# An antibody Fv against protoporphyrinogen IX dehydrogenase

The site on the target, the quinone-dependent protoporphyrinogen IX dehydrogenase of Oceanospirillales, poses a mixed chemical problem. A helical stretch exposes tryptophans, leucines and a methionine beside arginines, aspartates and loop tyrosines, so a binder must cover a greasy surface while accommodating nearby charges. Every structure and outcome here comes from prediction, and none from experiment.

Target sequence: MERVALLYASRDGQTLRIVERIAHCLRQRQVRVRILKLEPFDHWPLDSGELPVVCAPIRYGKHLPEARAFVSAFHSELQSQRSAMVSINLTARKPNRSTPANNPYLKRFLQANDWRPRIQAVFAGALEYERYPWWDRLLIRMIMRLTGGPIEGGQRYEFTDWTAVERFASQLADPLAGEAEAEEGVSP

Starting Fv: VH: QVQLQQPGAELVKPGASVKMSCKASGYTFTFIFITWVKQRPGQGLEWIGDIFLLTGATNYNEKFKSKATLTVDTSSSTAYMQLRSLTSEDSAVYYCARMPKGGEFVPPENSYWGQGTSVTVSS VL: DIVLTQSPVSLAVSLGQRATISCRASESALLTGYNYLYWYQQKPGQAPKLLIYRASTLESGIPARFSGSGSRTDFTLTIHPVEADDVATYYCQQSSKNPHTFGGGTKLEIK

Predicted starting complex, target first:
Amino acid sequence: MERVALLYASRDGQTLRIVERIAHCLRQRQVRVRILKLEPFDHWPLDSGELPVVCAPIRYGKHLPEARAFVSAFHSELQSQRSAMVSINLTARKPNRSTPANNPYLKRFLQANDWRPRIQAVFAGALEYERYPWWDRLLIRMIMRLTGGPIEGGQRYEFTDWTAVERFASQLADPLAGEAEAEEGVSP
Amino acid sequence: QVQLQQPGAELVKPGASVKMSCKASGYTFTFIFITWVKQRPGQGLEWIGDIFLLTGATNYNEKFKSKATLTVDTSSSTAYMQLRSLTSEDSAVYYCARMPKGGEFVPPENSYWGQGTSVTVSS
Amino acid sequence: DIVLTQSPVSLAVSLGQRATISCRASESALLTGYNYLYWYQQKPGQAPKLLIYRASTLESGIPARFSGSGSRTDFTLTIHPVEADDVATYYCQQSSKNPHTFGGGTKLEIK
Repeated sequence: MERVALLYASRDGQTLRIVERIAHCLRQRQVRVRILKLEPFDHWPLDSGELPVVCAPIRYGKHLPEARAFVSAFHSELQSQRSAMVSINLTARKPNRSTPANNPYLKRFLQANDWRPRIQAVFAGALEYERYPWWDRLLIRMIMRLTGGPIEGGQRYEFTDWTAVERFASQLADPLAGEAEAEEGVSP
Repeated sequence: QVQLQQPGAELVKPGASVKMSCKASGYTFTFIFITWVKQRPGQGLEWIGDIFLLTGATNYNEKFKSKATLTVDTSSSTAYMQLRSLTSEDSAVYYCARMPKGGEFVPPENSYWGQGTSVTVSS
Repeated sequence: DIVLTQSPVSLAVSLGQRATISCRASESALLTGYNYLYWYQQKPGQAPKLLIYRASTLESGIPARFSGSGSRTDFTLTIHPVEADDVATYYCQQSSKNPHTFGGGTKLEIK
């Protein structure tokens, strides 16, 4: 029986919504799922046989501090087994930034931590102007205007591709997913 | 590093206007928001408004909207506040400061306060 | 307007002990995952100095003996251990809702 632990950090709640959708899809496939909020753990928080999935958004060009601290503190545990990273950032709304191979924030994070998770994903988040202080609204409107995104208030912009989230959940449920070099008796 | 320079004192007559400066200096000029704050002698702090140095966009305390005008000269990185129709109630120290630390999109930047401009309204 | 009520209005604390200052907001300061609540120190004749931003994050260059806690409407500034240099007036401030507002201040003295 496959077991998955979704370890998340969130600020605006969208990462948690993505995590909850992944958990729902996994449970429909009879996968046992725990959802853990990232915090300073004294010891490795997962049971033997659980697939660790780290889920975090970007703020100020970096993944949230609790995700960075977790990956740094438990590098050995993450690198020594099958693991997954899910990055949530607004650049993933654009086709040239929507995959692990072409999203620079995910690539920089993995390189900086010397971490090579077998399974990787990037998703765009959501935007609702009225939920931010006035300086944030001013800045993100300027960025959206320059990049061709929406600037009108009064609504929630859902950039998350929920079909892609569900496909990723299916990938997590597959025991062979992300094991490009999983070999039985093959030698170099 | 951003520093904020304010003139030390202004003596003005009732009914007049005064315009005071807040000069930002530093080698990086990005997303700088300047807050203006009033403090009467022996009293607490009162928010007047904010201004974005890059564009001059403002956010006022409605209480001060008829009293104060915030402007910016982007070429000199200087924010200005003009107080009009001065009365004895306007005698105070006026501070400019970098906005308190950021949010979801505006990164946190170091917080700095000017030394304050003491405005005295006297007949 | 969000009214910030600080308590106590003043306190006297022995050197090396803990000072605790409360800030209660009339409405939540929580906005999209952050409490936009700040703590300032002001000494006579000086500009305010930022100590804590977003309720609990220590400003760069501020000693670790200052800490902030709380969420939504109830916030606390803690100073432990209190040093002679901490004699000042402390203000909380919110910027989650227009107009931005300050608390009335708390004067800290050494016993």

Numbering runs sequentially along each chain, without an antibody numbering scheme. Residues marked heavy-chain or light-chain belong to the binder, as do all swaps. Each mutant is built on and compared with the current lead, initially the starting Fv.

(1) Heavy-chain Phe33Leu + Leu54Tyr + Gly103Ile with light-chain Tyr34Leu probably brings a large loss in predicted affinity. In the lead, heavy-chain Phe33 in CDR-H1 lies against target Trp134, Trp135 and Leu138, and light-chain Tyr34 hydrogen-bonds to target Arg11. Leucine offers neither the aromatic face nor the hydroxyl. The mutant has no reliable modelled pose, so these explanations are inferences.

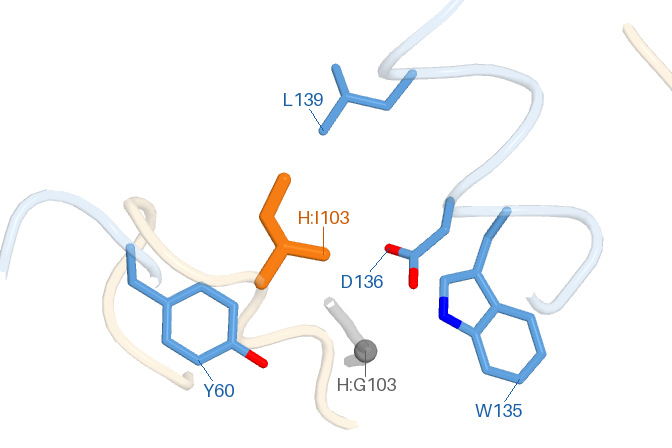
Heavy-chain Gly103Ile is overlaid on the lead's pose near target Tyr60, Trp135 and Asp136, with the old side chain gray, the new one orange and target residues blue. Dashes in these pictures mark polar contacts in a single prediction; some don't hold up in repeat predictions, and the text doesn't count them.

(2) Heavy-chain Phe31Val + Pro108Val with light-chain Leu31Gln + Arg54Asn is predicted to strongly disfavor binding. Light-chain Leu31 in CDR-L1 rests on target Arg131 and Pro133, while heavy-chain Pro108 and light-chain Arg54 meet target Tyr60 through packing and a hydrogen bond, respectively. The mutant cannot be placed with confidence, perhaps because glutamine is too polar and asparagine too short.

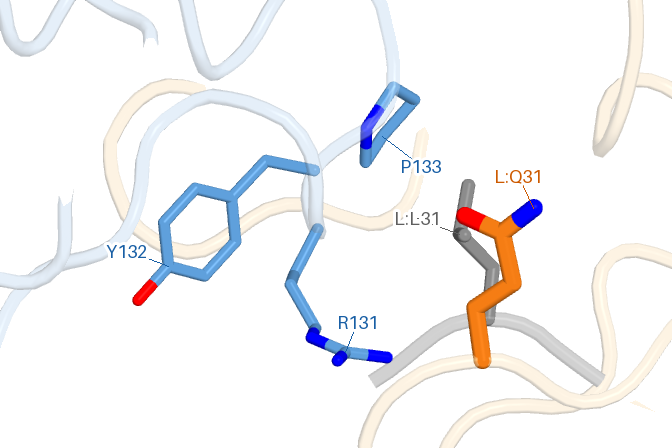
Light-chain Leu31Gln is overlaid on the lead's pose beside target Arg131, Tyr132 and Pro133.

(3) For heavy-chain Phe33Gly + Asp50Asn + Phe52Leu + Gly103Ala, the expected effect on affinity is severely detrimental. The swaps remove both rings that cover target Leu138 and neutralize the aspartate that hydrogen-bonds to target Trp134. No dependable pose emerges, and lost hydrophobic cover is a plausible cause.

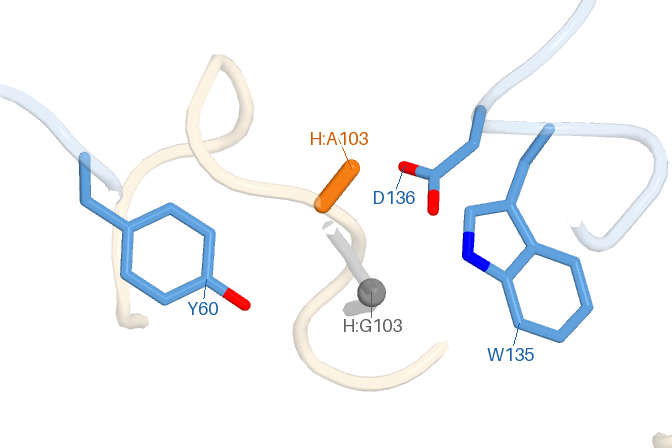
Heavy-chain Gly103Ala is overlaid on the lead's pose near target Tyr60, Trp135 and Asp136.

(4) Light-chain Leu31Lys + Gly33Ser + Arg54Gly + His100Pro sharply lowers predicted affinity. The lysine would bring positive charge toward target Arg131, and the glycine cannot reproduce the side-chain hydrogen bond to target Tyr60. The other two positions only graze the target in the lead. The mutant's placement is uncertain.

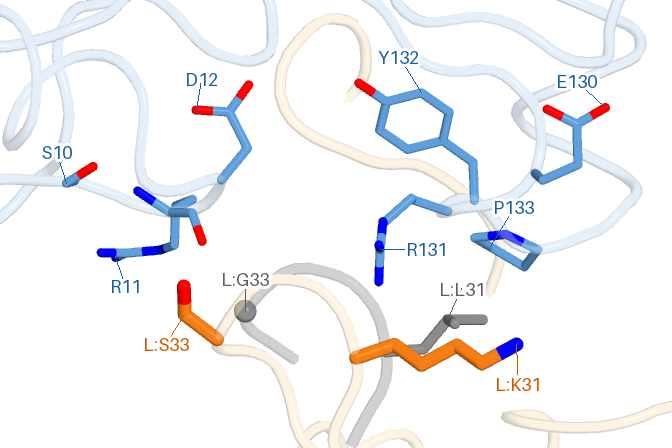
Light-chain Leu31Lys + Gly33Ser is overlaid on the lead's pose near target Arg11, Arg131 and Pro133.

(5) Heavy-chain Phe31Ser + Phe33Tyr + Glu104Leu with light-chain Tyr36Glu reads as a steep fall in computed affinity. Heavy-chain Glu104 in CDR-H3 forms a salt bridge with target Arg59, which leucine cannot do. Light-chain Tyr36 covers target Pro133 and Trp135, a poor setting for a carboxylate. Either change could explain the lack of a settled pose.

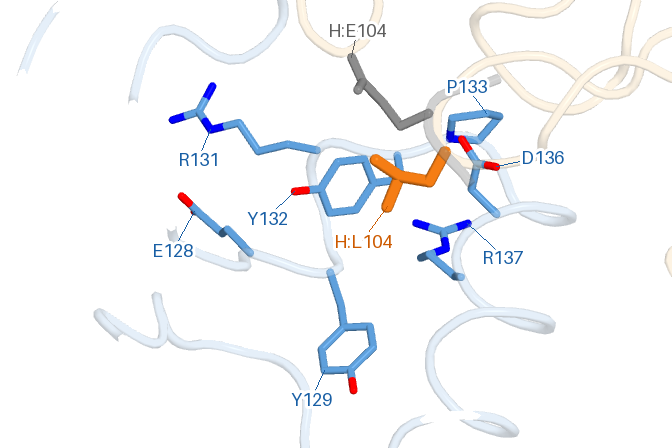
Heavy-chain Glu104Leu is overlaid on the lead's pose near target Arg131, Tyr132 and Asp136.

(6) Heavy-chain Phe31Met + Gly103Ser + Pro107Arg with light-chain Leu31Phe is modelled as strongly disfavoring binding. Heavy-chain Gly103 hydrogen-bonds to target Tyr60 through its backbone, and heavy-chain Pro107 leans on the same tyrosine. No convincing pose is found. Glycine and proline have unusual backbone preferences, so replacing them may reshape CDR-H3.

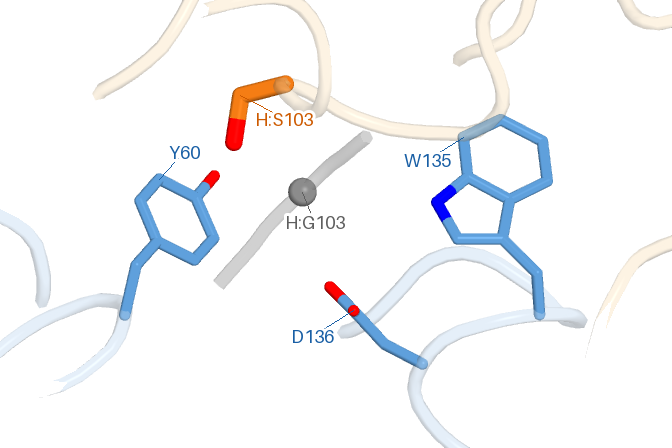
Heavy-chain Gly103Ser is overlaid on the lead's pose near target Tyr60, Trp135 and Asp136.

(7) The predicted effect of heavy-chain Phe33Leu + Phe105Trp with light-chain Leu31Phe + Tyr34Phe is highly detrimental. Heavy-chain Phe105 nestles among target Leu127, Tyr132, Asp136 and Ile140, where an indole may fit poorly. The hydroxyl facing target Arg11 also disappears. Although every swap is hydrophobic, the mutant has no trustworthy pose.

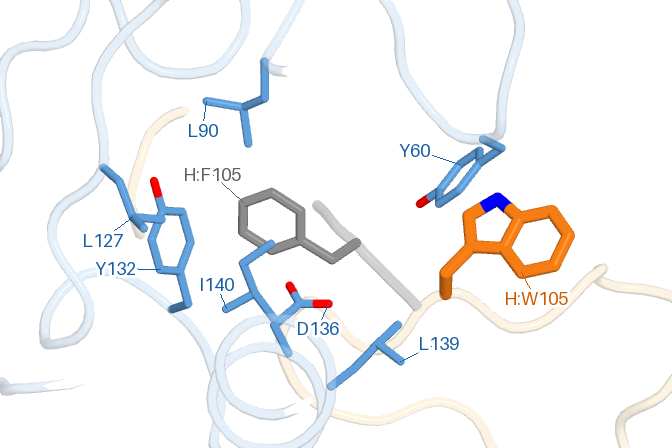
Heavy-chain Phe105Trp is overlaid on the lead's pose among target Leu127, Tyr132, Asp136 and Ile140.

(8) Heavy-chain Asp50Phe + Glu104Trp + Val106Ile + Pro107Asp greatly reduces expected affinity. Large aromatics replace the acids that engage target Trp134 and Arg59. Heavy-chain Val106, which touches target Trp135 and Leu139, also grows. With the pose unresolved, crowding and the missing salt bridge both remain possible causes.

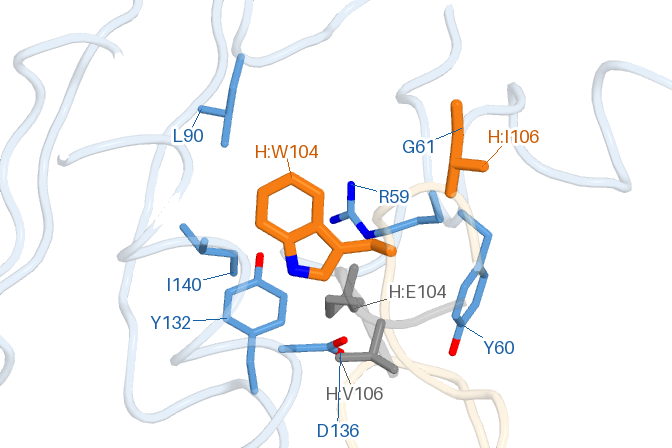
Heavy-chain Glu104Trp + Val106Ile is shown with target Arg59, Tyr60, Tyr132 and Asp136.

(9) Heavy-chain Thr55Leu + Glu104Asp + Ser111Ala with light-chain Thr32Asn probably gives a gain in predicted affinity. Heavy-chain Asp104 keeps the salt bridge to target Arg59 and the backbone hydrogen bond to Asp136, although it sits near the like charge of target Asp12. Light-chain Thr32 hydrogen-bonds to the backbone of target Arg131; the asparagine also bonds to that residue and now packs against it, giving up contact with target Asp12. Heavy-chain Leu55 just reaches target Met142, heavy-chain Ala111 makes no steady contact, and heavy-chain Val106 gains a backbone hydrogen bond to target Tyr60. No swap can be credited alone, and all four pass into the current lead.

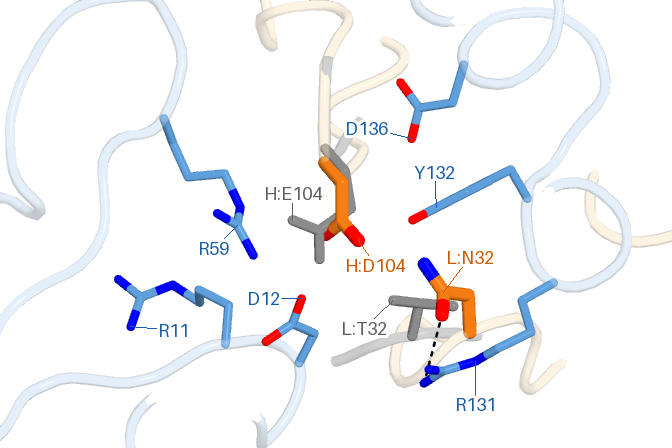
Heavy-chain Glu104Asp and light-chain Thr32Asn are shown with target Asp12, Arg59, Arg131 and Tyr132.

(10) Heavy-chain Asp104His + Phe105Leu + Pro107Ser with light-chain His100Tyr is expected to weigh heavily against binding. Histidine removes the charge paired with target Arg59, and leucine offers less surface to target Tyr132 and Ile140. Light-chain His100 only brushes target Trp135 in the lead. The absence of a firm pose may reflect the changes clustered in CDR-H3.

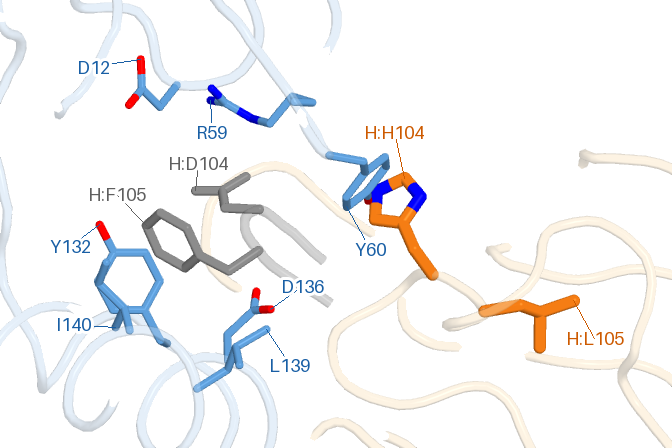
Heavy-chain Asp104His + Phe105Leu is overlaid on the lead's pose near target Arg59, Tyr132, Asp136 and Ile140.

(11) For heavy-chain Phe31His + Leu54Phe + Asp104Gly with light-chain Ser95His, the computed effect on affinity is very unfavorable. Glycine would relieve any repulsion from target Asp12 but forfeits the salt bridge to Arg59. One histidine puts a more polar ring by target Leu139 and Met142, and the other may crowd Trp135. No reliable pose is available to test these ideas.

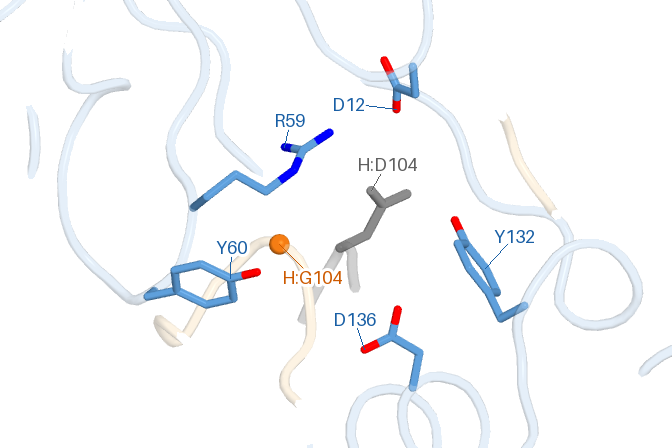
Heavy-chain Asp104Gly is overlaid on the lead's pose near target Asp12, Arg59 and Asp136.

(12) Heavy-chain Phe31Ser + Leu55Ser with light-chain Tyr36Glu + Ser95Leu lowers predicted affinity drastically. The new serines would withdraw nonpolar cover from target Leu139 and Met142, while both light-chain swaps alter the surroundings of target Trp135. The pose is again uncertain, as in mutant 5, which shares two of these swaps.

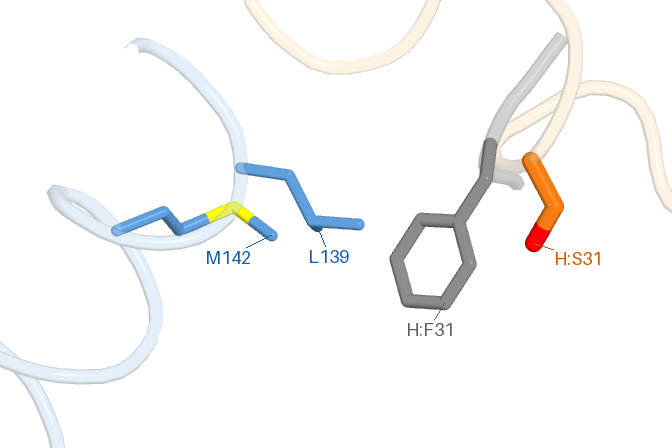
Heavy-chain Phe31Ser is overlaid on the lead's pose beside target Leu139 and Met142.

(13) Heavy-chain Phe33Ile + Asn59Ile + Lys101Ile with light-chain Asn32Gln likely means a large loss in modelled affinity. This mutant does yield a pose. Heavy-chain Ile33 retains target Trp134 and Trp135 but loses Leu138, while the other isoleucines keep their predecessors' tryptophan contacts. Light-chain Gln32 touches target Asp12 but no longer hydrogen-bonds to Arg131. These losses seem to outweigh a new contact between heavy-chain Phe52 and target Met142.

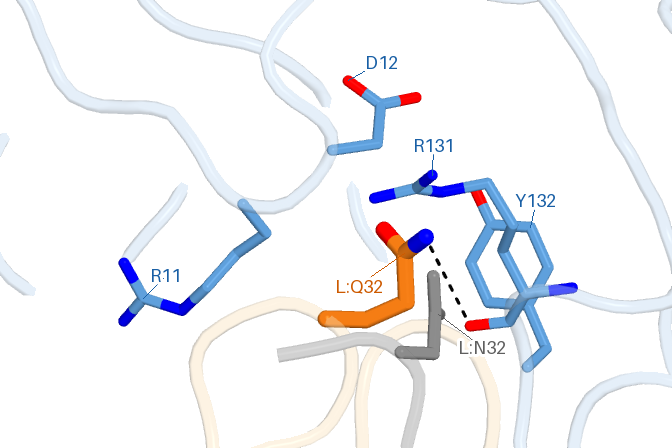
Light-chain Asn32Gln is shown with target Asp12, Arg131 and Tyr132.

(14) Heavy-chain Leu54Arg + Met99Leu + Asn110Lys with light-chain His100Tyr is predicted to favor binding. The tyrosine, in CDR-L3, packs against target Trp135, which histidine only skims, and its larger ring plausibly suits the indole. Heavy-chain Leu55 settles onto target Met142, while heavy-chain Asp50 loses its hydrogen bond to target Trp134. The heavy-chain swaps make no steady target contact, so contacts do not explain their role. The tyrosine also appears in mutant 10 and is thus no guarantee of a gain. All four swaps join the current lead.

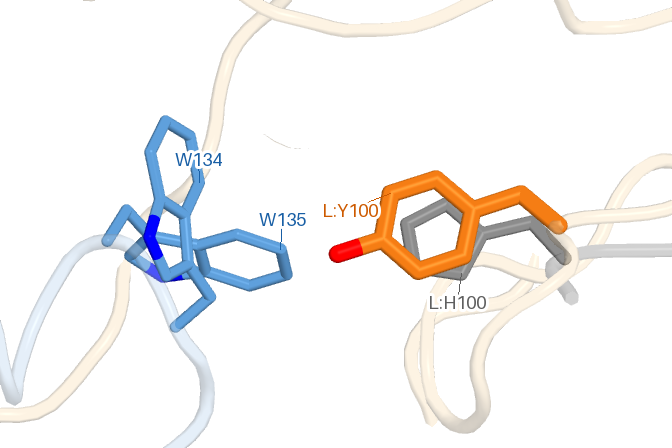
Light-chain His100Tyr is shown with target Trp134 and Trp135.

(15) The expected effect of heavy-chain Phe33Met + Phe52Trp + Leu55Val + Gly102Ala is strongly detrimental. Both phenylalanines on target Leu138 change shape, and valine may fall short of target Met142. Alanine may also strain the backbone where heavy-chain Gly102 hydrogen-bonds to target Tyr60. The mutant finds no credible pose.

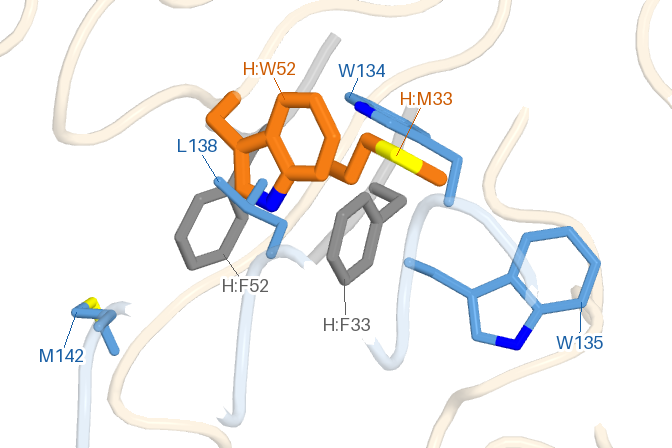
Heavy-chain Phe52Trp + Phe33Met is overlaid on the lead's pose near target Trp134, Trp135, Leu138 and Met142.

The best design overall is mutant 14, which also carries the swaps of mutant 9. Its interface is confidently modelled, and its predicted binding is far better than that of the starting Fv.

Final Fv: VH: QVQLQQPGAELVKPGASVKMSCKASGYTFTFIFITWVKQRPGQGLEWIGDIFLRLGATNYNEKFKSKATLTVDTSSSTAYMQLRSLTSEDSAVYYCARLPKGGDFVPPEKAYWGQGTSVTVSS VL: DIVLTQSPVSLAVSLGQRATISCRASESALLNGYNYLYWYQQKPGQAPKLLIYRASTLESGIPARFSGSGSRTDFTLTIHPVEADDVATYYCQQSSKNPYTFGGGTKLEIK

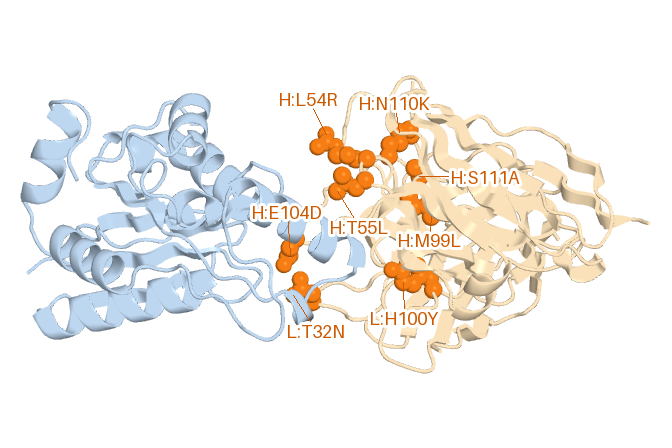
The final complex is shown with the target pale blue, the binder pale orange and side chains that differ from the start as orange spheres.

Because the swaps come in groups, the preferences at single positions remain inferences. On the target's helical face, from Trp134 to Met142, the predictions favor fitted aromatic and nonpolar cover: phenylalanines at heavy-chain 31, 33 and 52, leucine at heavy-chain 55, and tyrosines at light-chain 36 and 100. In CDR-H3 they favor an acid at 104 for target Arg59, and Phe105 and Val106 for packing and backbone hydrogen bonds to target Asp136. Heavy-chain glycines 102 and 103 and prolines 107 and 108 engage target Tyr60. In CDR-L1, Leu31 suits target Pro133, and Asn32 supplies a hydrogen bond to target Arg131.

The predictions disfavor mutants that remove the acid at heavy-chain 104, replace those glycines or prolines, or trade hydrophobic cover for small polar or charged groups. Even conservative changes to the heavy-chain phenylalanines appear only in mutants predicted to bind far worse. The favored designs preserve this core and add contact at its edges.